# Fitting a helical minibinder to an IDEAL domain

This site asks a binder to solve two chemical problems at once. It offers a long, greasy stretch of leucine, isoleucine, valine and alanine that needs covering, but among these lie acidic side chains and backbone groups that need polar partners or water. The target is an IDEAL domain-containing protein from Bacillales, possibly just one domain of it, and the binder is an 84-residue helical protein.

Target sequence: MFDSILKAAIALAIQEGLLVEEDGVLLSPTTINLVNEIEEMHRQHLIDMALANNDRELFMQLTN

Starting binder: MTEEELFDVLRDKLRDVLDEIKVRRRESKSPEEFKSFLRSAIAEFNDIVLELIKSQGIPDPEEFAKLIEEIQKQVADEFSALRN

Predicted starting complex, target first:
Amino acid sequence: MFDSILKAAIALAIQEGLLVEEDGVLLSPTTINLVNEIEEMHRQHLIDMALANNDRELFMQLTN
Amino acid sequence: MTEEELFDVLRDKLRDVLDEIKVRRRESKSPEEFKSFLRSAIAEFNDIVLELIKSQGIPDPEEFAKLIEEIQKQVADEFSALRN
């Protein structure tokens, strides 16, 4: 009973656009955008560190 | 528990997750590893949210959707702090 109601409620939230399933993870569209920004900031940080450390291999990997 | 107590518990858990993300962001040298960790941490938090809501007695679908919307707003607020 409760599991069926919960599944219906999750399905409604997805239908209403409150949640999106991505790679098995349920996220709001706003949170997806923030996660992508955080991932890009991390990548940029690694590029900056590779340049500062003269790590050519890491730099080439990050900018491929 | 009250709705306020529920949000306090979730906020504490979310801050713990954010602390782990900050450490991994600093320590990880692989964009793929960090991306995987970030997605896994969010999935774990979502499981905690669902279990807590289930423990309160599942509201009707409309009340659940409003509750989820409020929780996702708090998640977005806390994640936006990571931009700094």

Every structure and binding effect described here is a computed prediction, not a measurement. Mutations are always in the binder, and each design is compared with the template, the best binder up to that point.

## Design 1: L50D/F79M

What does L50D/F79M do to predicted affinity for the target?

Result: It lowers it sharply. In the template, L50 on helix 2 rests against target I10, and F79 on helix 3 covers target L34, V35 and I38. The variant has no reliable bound structure. Putting a charged aspartate against isoleucine is a plausible cause, though the loss of the aromatic ring may contribute.

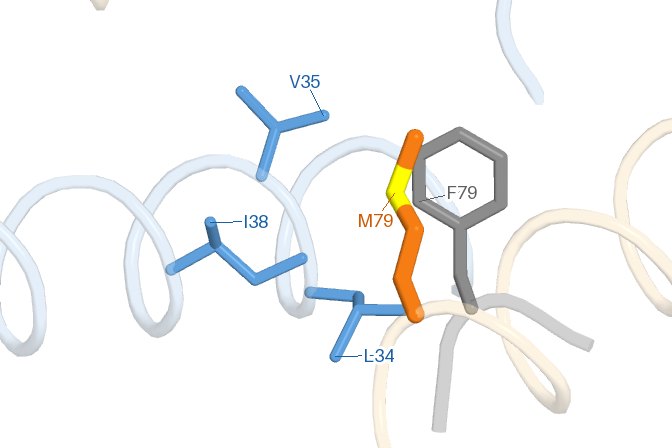
F79M beside target L34, V35 and I38, with the old side chain in gray, the new one in orange and target residues in blue. Here and below, any dashes link polar atoms that lie close in one sampled model; the text goes by what most predictions agree on, which may be fewer bonds.

## Design 2: I42F

If we make I42F, do we lose predicted affinity?

Result: Yes, predicted affinity falls. I42 on helix 2 lies against the target's strand residues V25 and L27. With phenylalanine, the complex cannot be modelled confidently. Both side chains are hydrophobic, so the likely problem is the size or shape of the ring.

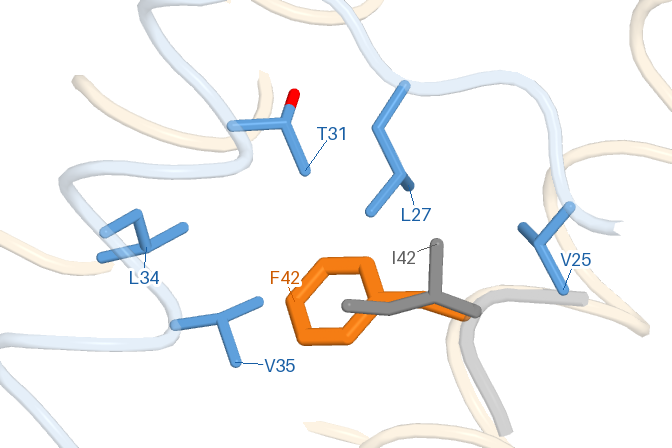
I42F among target V25, L27, T31, L34 and V35.

## Design 3: R25A/P31L/L38F/F79L

Does R25A/P31L/L38F/F79L strengthen or weaken the modelled complex?

Result: It weakens it greatly in the model. R25 on helix 1 normally leans on target H42 and shares a backbone hydrogen bond with it. On helix 2, P31 meets target L46 and L62, and L38 meets target V35 and E39, while F79 covers the patch around target L34. No dependable binding mode emerges, and the blame cannot be assigned to any one mutation.

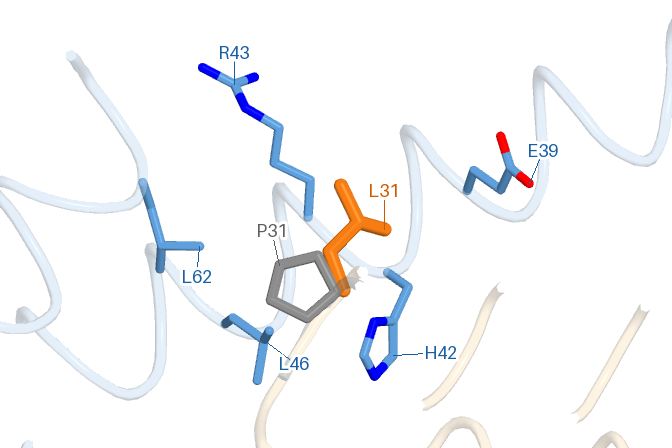
P31L near target H42, R43, L46 and L62.

## Design 4: I42F/R83H

Is predicted binding enhanced by I42F/R83H?

Result: No, it is predicted to be greatly diminished. I42F is already unfavorable alone. R83, at the end of helix 3, lies along target L34 and M41 and forms a salt bridge with target E37. The variant's placement is uncertain, but histidine is shorter and mostly neutral, so losing that bridge probably adds to the damage.

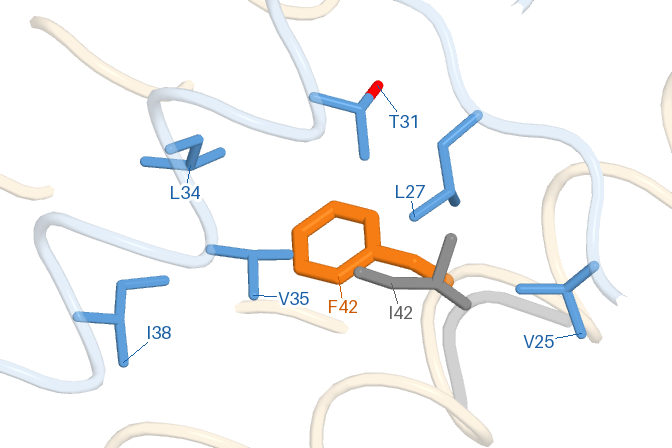
I42F with target V25, L27, T31, L34, V35 and I38.

## Design 5: I58L/S80F

Does I58L/S80F reduce predicted binding?

Result: Yes, the predicted reduction is large. The binder's loop residue I58 touches target F2 and I5, and S80 on helix 3 touches target L34. The model finds no convincing arrangement for the variant. Swapping a small serine for a bulky ring could crowd the interface, although the change in branching at 58 is not ruled out.

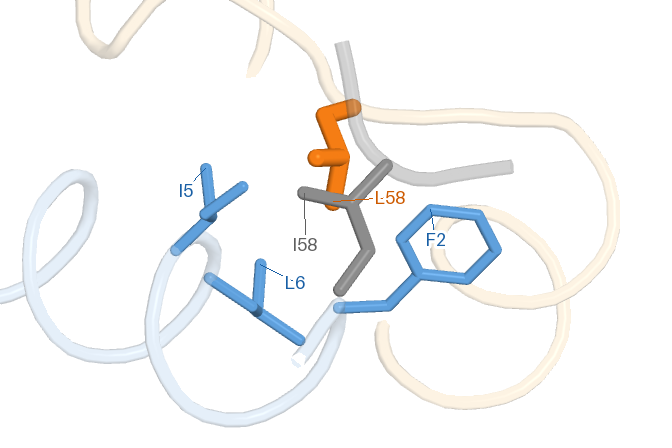
I58L next to target F2, I5 and L6.

## Design 6: F64Q

What does F64Q do to predicted affinity?

Result: It raises it in the prediction. F64 on helix 3 sits against target L6, A9 and I10, whereas Q64 sits against target I5 and L6. Elsewhere, binder I42 trades target V25 for V35, N46 picks up target V25, P61 reaches target A8, and F79 leaves target I38.

Replacing a ring with a polar side chain on a greasy patch is not an obvious gain, and the contacts do not fully explain it. Perhaps the flexible glutamine lets the helices settle better. This design becomes the template.

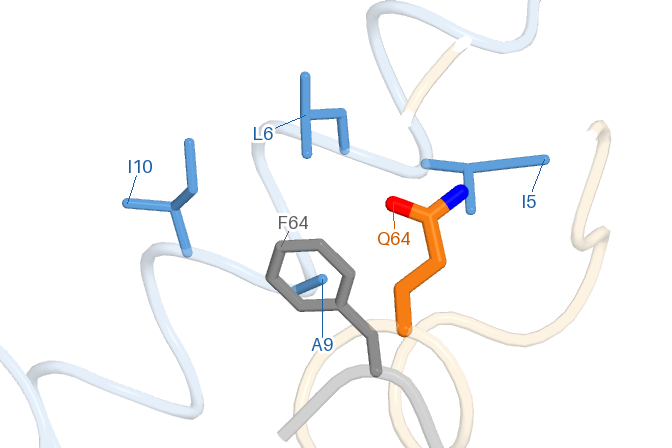
F64Q beside target I5, L6, A9 and I10.

## Design 7: L38F/F79L

If we make L38F/F79L, do we lose predicted affinity?

Result: No, we are predicted to gain it. F38 keeps the leucine's contacts with target V35 and E39 and adds target I38. L79 stays on target L34 and exchanges target V35 for I38. Binder A43 now meets target V25 and Q72 hydrogen-bonds to target T31, though I42, I68 and A76 each lose some packing.

Moving the ring from helix 3 to helix 2 may fit this patch better. The same pair appears in design 3, which casts suspicion on R25A or P31L there, although that design also lacks Q64. Both mutations are carried forward.

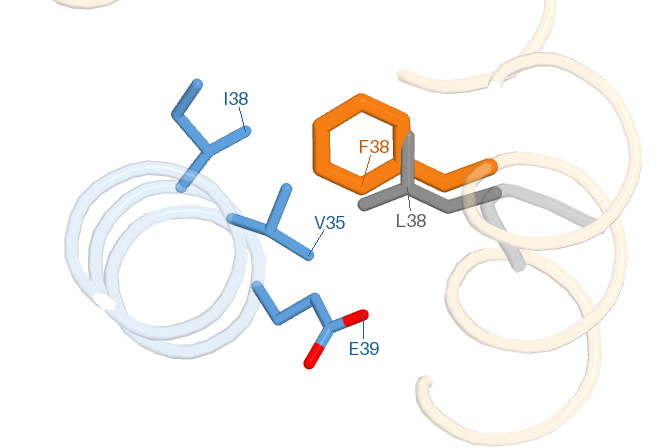
L38F against target V35, I38 and E39.

## Design 8: K35S/Q56S

Does K35S/Q56S strengthen or weaken the modelled complex?

Result: It strengthens the modelled complex. K35 on helix 2 lies against target E39 without forming a salt bridge. Serine keeps the contact and adds a hydrogen bond, a natural role for a hydroxyl beside a carboxylate. Position 56 has no lasting target contact before or after, so S35 is the likelier contributor, though it is not tested alone. Both serines enter the template.

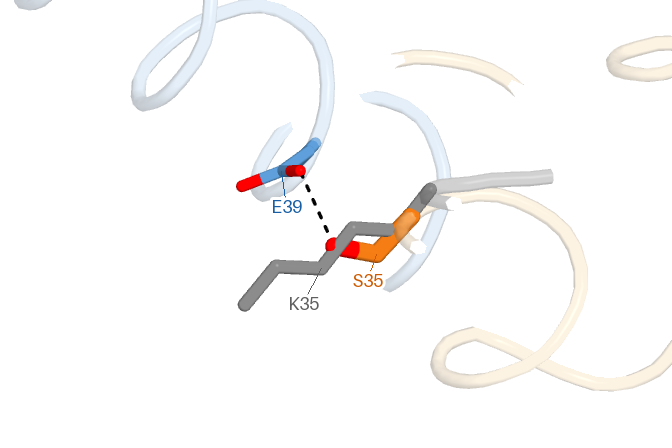
K35S next to target E39.

## Design 9: S35D/E69D

Is predicted binding enhanced by S35D/E69D?

Result: No, predicted binding is essentially unaltered. D35 gives up the hydrogen bond and places a negative charge near target E39. On helix 3, D69 touches target L18 just as E69 does, and binder Q72 gains target L27. The contacts leave it unclear why the like charges cost so little, and the outcome cautions against treating the serine's bond as essential. The template is unchanged.

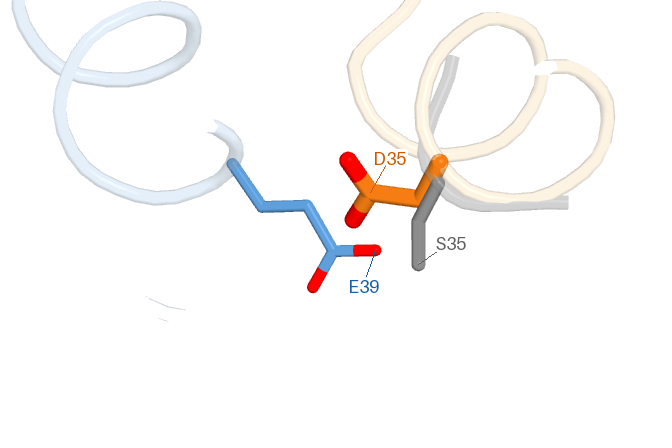
S35D beside target E39.

## Design 10: S28F/F38W/R39N/Q72N

Does S28F/F38W/R39N/Q72N reduce predicted binding?

Result: Yes, the model predicts a steep reduction. In the template, binder S28 shares a backbone hydrogen bond with target H42, and F38 covers target V35, I38 and E39. R39 on helix 2 forms salt bridges with target E22 and E39 and hydrogen-bonds to target N36. Q72 on helix 3 touches target L19 and hydrogen-bonds to target S28 and T31.

No trustworthy complex is found. The asparagines may be too short for these polar partners and the new rings too bulky, but the effects cannot be separated.

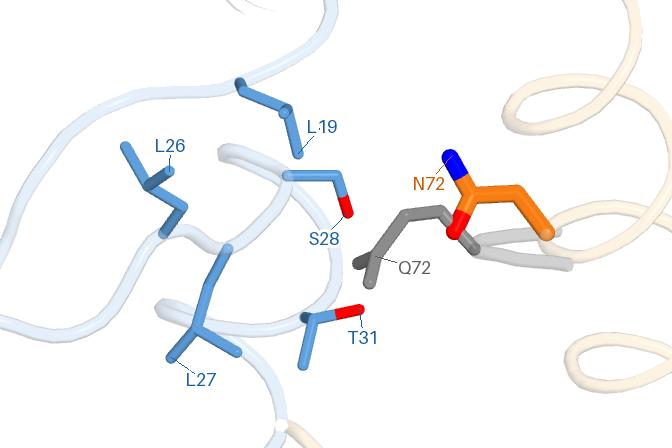
Q72N near target L19, L27, S28 and T31, with the variant laid onto the earlier design's pose.

## Design 11: F38N/P61Y

What does F38N/P61Y do to predicted affinity?

Result: It lowers predicted affinity a great deal. N38 hydrogen-bonds to target E39 but abandons target V35 and I38. On helix 3, Y61 keeps the proline's contacts with target I5, A8 and A9 and adds target L12. Binder P31 and E32 both lose hold of target R43, breaking a salt bridge from E32. The new contacts probably cannot repay the lost hydrophobic cover, though Y61 may carry its own cost.

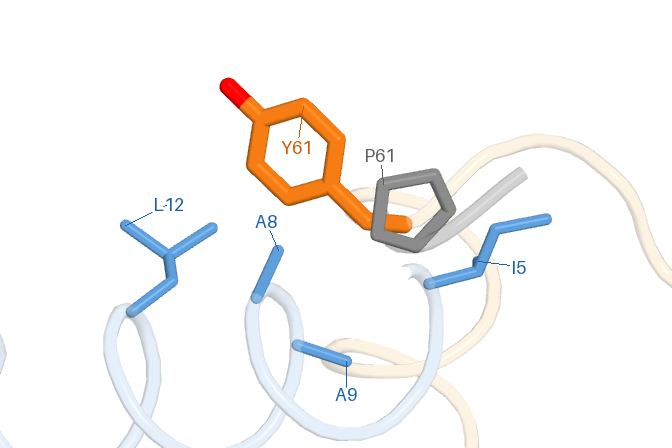
P61Y beside target I5, A8, A9 and L12.

## Design 12: F38Y

If we make F38Y, do we lose predicted affinity?

Result: Yes, predicted affinity falls steeply. Tyrosine touches the same target residues as phenylalanine: V35, I38 and E39. Some packing is gained elsewhere, but binder E32 loses its salt bridge to target R43, and Q72 loses a hydrogen bond to target S28. The only chemical difference is a hydroxyl, which may lack room or be shielded from water without a bonding partner.

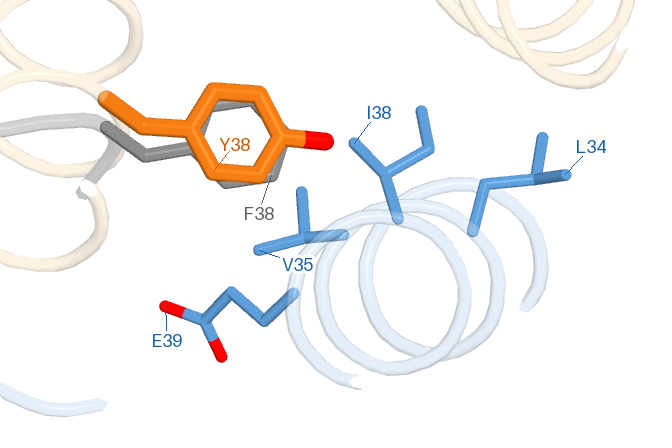
F38Y among target L34, V35, I38 and E39.

## Design 13: F38L/A43R

Does F38L/A43R strengthen or weaken the modelled complex?

Result: It weakens it in the model. L38 holds target V35 and I38 but no longer reaches target E39. On helix 2, binder R43 keeps the alanine's contact with target V25 and adds a hydrogen bond to the backbone of target D23. Binder K29 gains target M49, while Q72 loses hydrogen bonds to target S28 and T31. Leucine may fill the space less well, in keeping with design 7, but the arginine could share the blame.

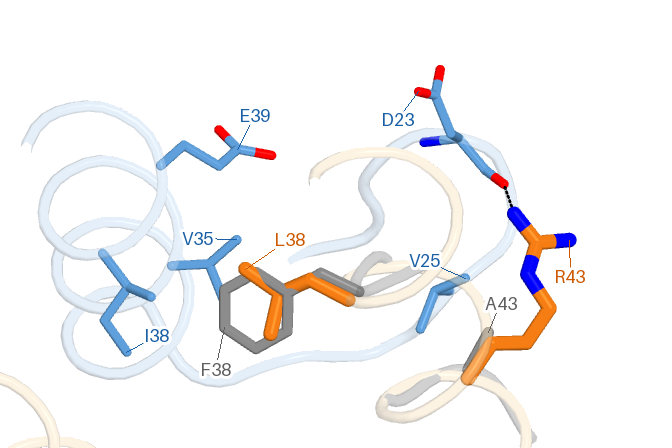
F38L/A43R with target D23, V25, V35, I38 and E39.

## Design 14: N46Q/E51N/I53V/K54E

Is predicted binding enhanced by N46Q/E51N/I53V/K54E?

Result: Yes, it is predicted to be enhanced. All four mutations lie on helix 2. The longer Q46 preserves the hydrogen bond to the backbone of target L26 and adds packing against target L27. N51 grazes target F2, where E51 has no steady contact. V53 sits more firmly than I53 on target L6, which binder L50 releases.

K54 only brushes target D3 and L6, whereas E54 nestles against target F2, D3 and L6 and hydrogen-bonds to the backbone of D3. Backbone NH groups near the start of a helix suit a carboxylate, which may offset repulsion from the D3 side chain. No mutation earns the credit alone, and all four join the template.

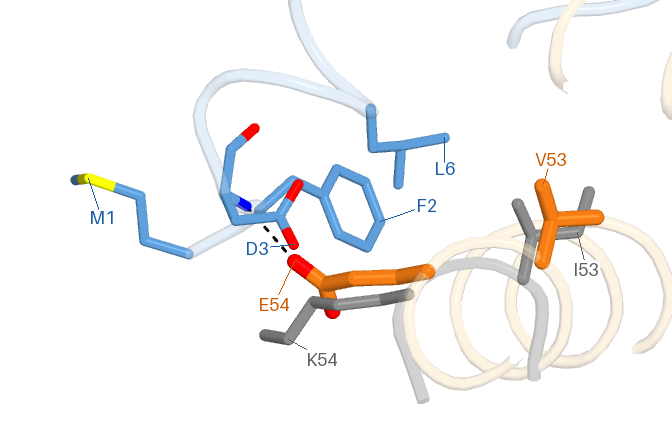
K54E and I53V beside target M1, F2, D3 and L6.

## Design 15: R39A/Q46I

Does R39A/Q46I reduce predicted binding?

Result: Yes, predicted binding drops severely. Alanine cannot reproduce R39's salt bridges to target E22 and E39 or its hydrogen bond to target N36. Isoleucine has no amide to offer the backbone of target L26. The variant cannot be placed with confidence, plausibly because it lacks these polar anchors, though their separate worth is unknown.

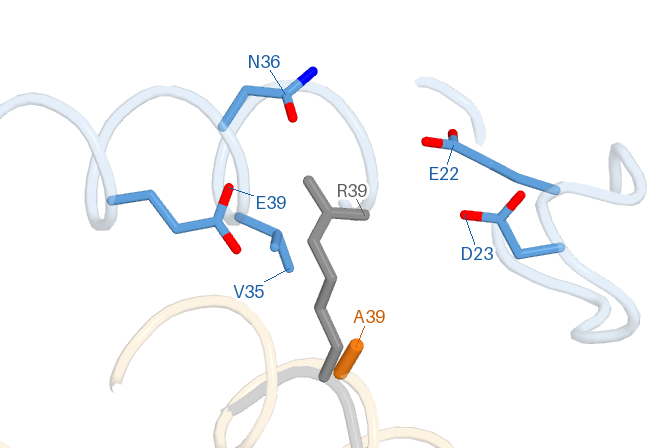
R39A near target E22, V35, N36 and E39, with the variant laid onto the earlier design's pose.

## Design 16: P31A/I58M

What does P31A/I58M do to predicted affinity?

Result: It leaves predicted affinity about the same. P31 rests on target R43, L46 and L62, while the smaller A31 only skims these and target H42. M58, like I58 in the template, is scarcely in contact with target I5. Binder R39 gains packing on target E39, and Q64 loses target I5. Close packing at 31 seems dispensable here, but neither mutation is kept.

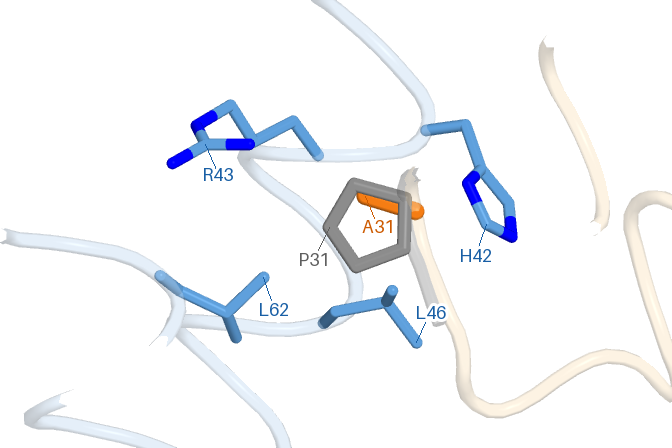
P31A near target H42, R43, L46 and L62.

## Design 17: K29H/L79Y

If we make K29H/L79Y, do we lose predicted affinity?

Result: No, predicted affinity is roughly kept. The binder's loop position 29 only grazes target L46 with either side chain. Y79 leaves the leucine's partners, target L34 and I38, for target T31, and binder I42 regains target V35. Position 79 appears to accommodate a tyrosine by finding another surface for it. The template stands.

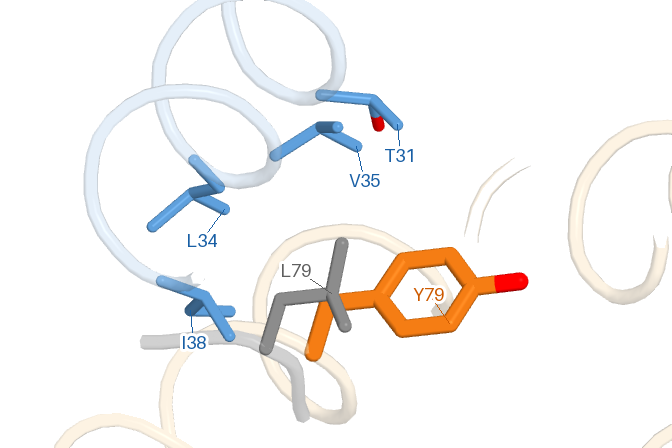
L79Y among target T31, L34, V35 and I38.

## What does this target want from a binder?

The best binder overall is design 14, predicted to bind far better than the start and with a confidently modelled interface. It carries K35S/L38F/N46Q/E51N/I53V/K54E/Q56S/F64Q/F79L.

Final binder: MTEEELFDVLRDKLRDVLDEIKVRRRESKSPEEFSSFFRSAIAEFQDIVLNLVESSGIPDPEEQAKLIEEIQKQVADELSALRN

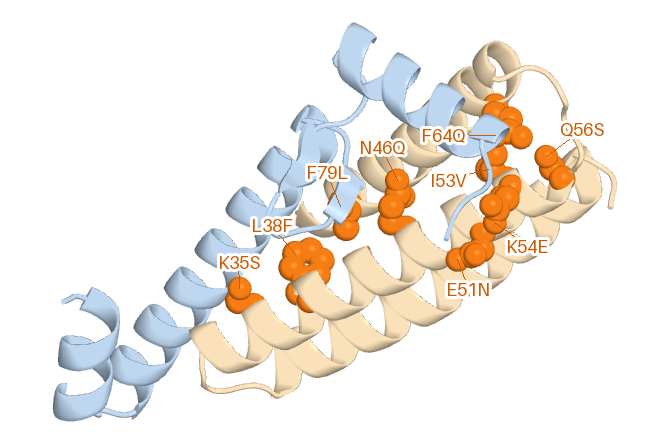
The whole final complex, with the target in pale blue, the binder in pale orange and the side chains that differ from the start as orange spheres.

The predictions favor fitted hydrophobic side chains along binder helices 2 and 3. Position 38 is the clearest case, with phenylalanine over target V35 and I38 faring best among the residues tried. I42 suits target L27, L50 covers target F2 and I10, and V53 meets target L6. Position 79 accepts leucine or tyrosine, while 64 does better with glutamine than phenylalanine.

They also favor keeping polar groups that reach specific partners, although the evidence comes from combined mutations. These are R39 for target E22 and E39, R83 for target E37, an amide at 46 for the backbone of target L26, Q72 for target S28, and E54 for the backbone of target D3. Serine at 35 fits beside target E39, but aspartate is tolerated.

The predictions argue most directly against tyrosine at 38 and phenylalanine at 42. More tentatively, they disfavor asparagine or tryptophan at 38, aspartate at 50, a large ring at 80, and shortening the side chains at 39, 72 or 83.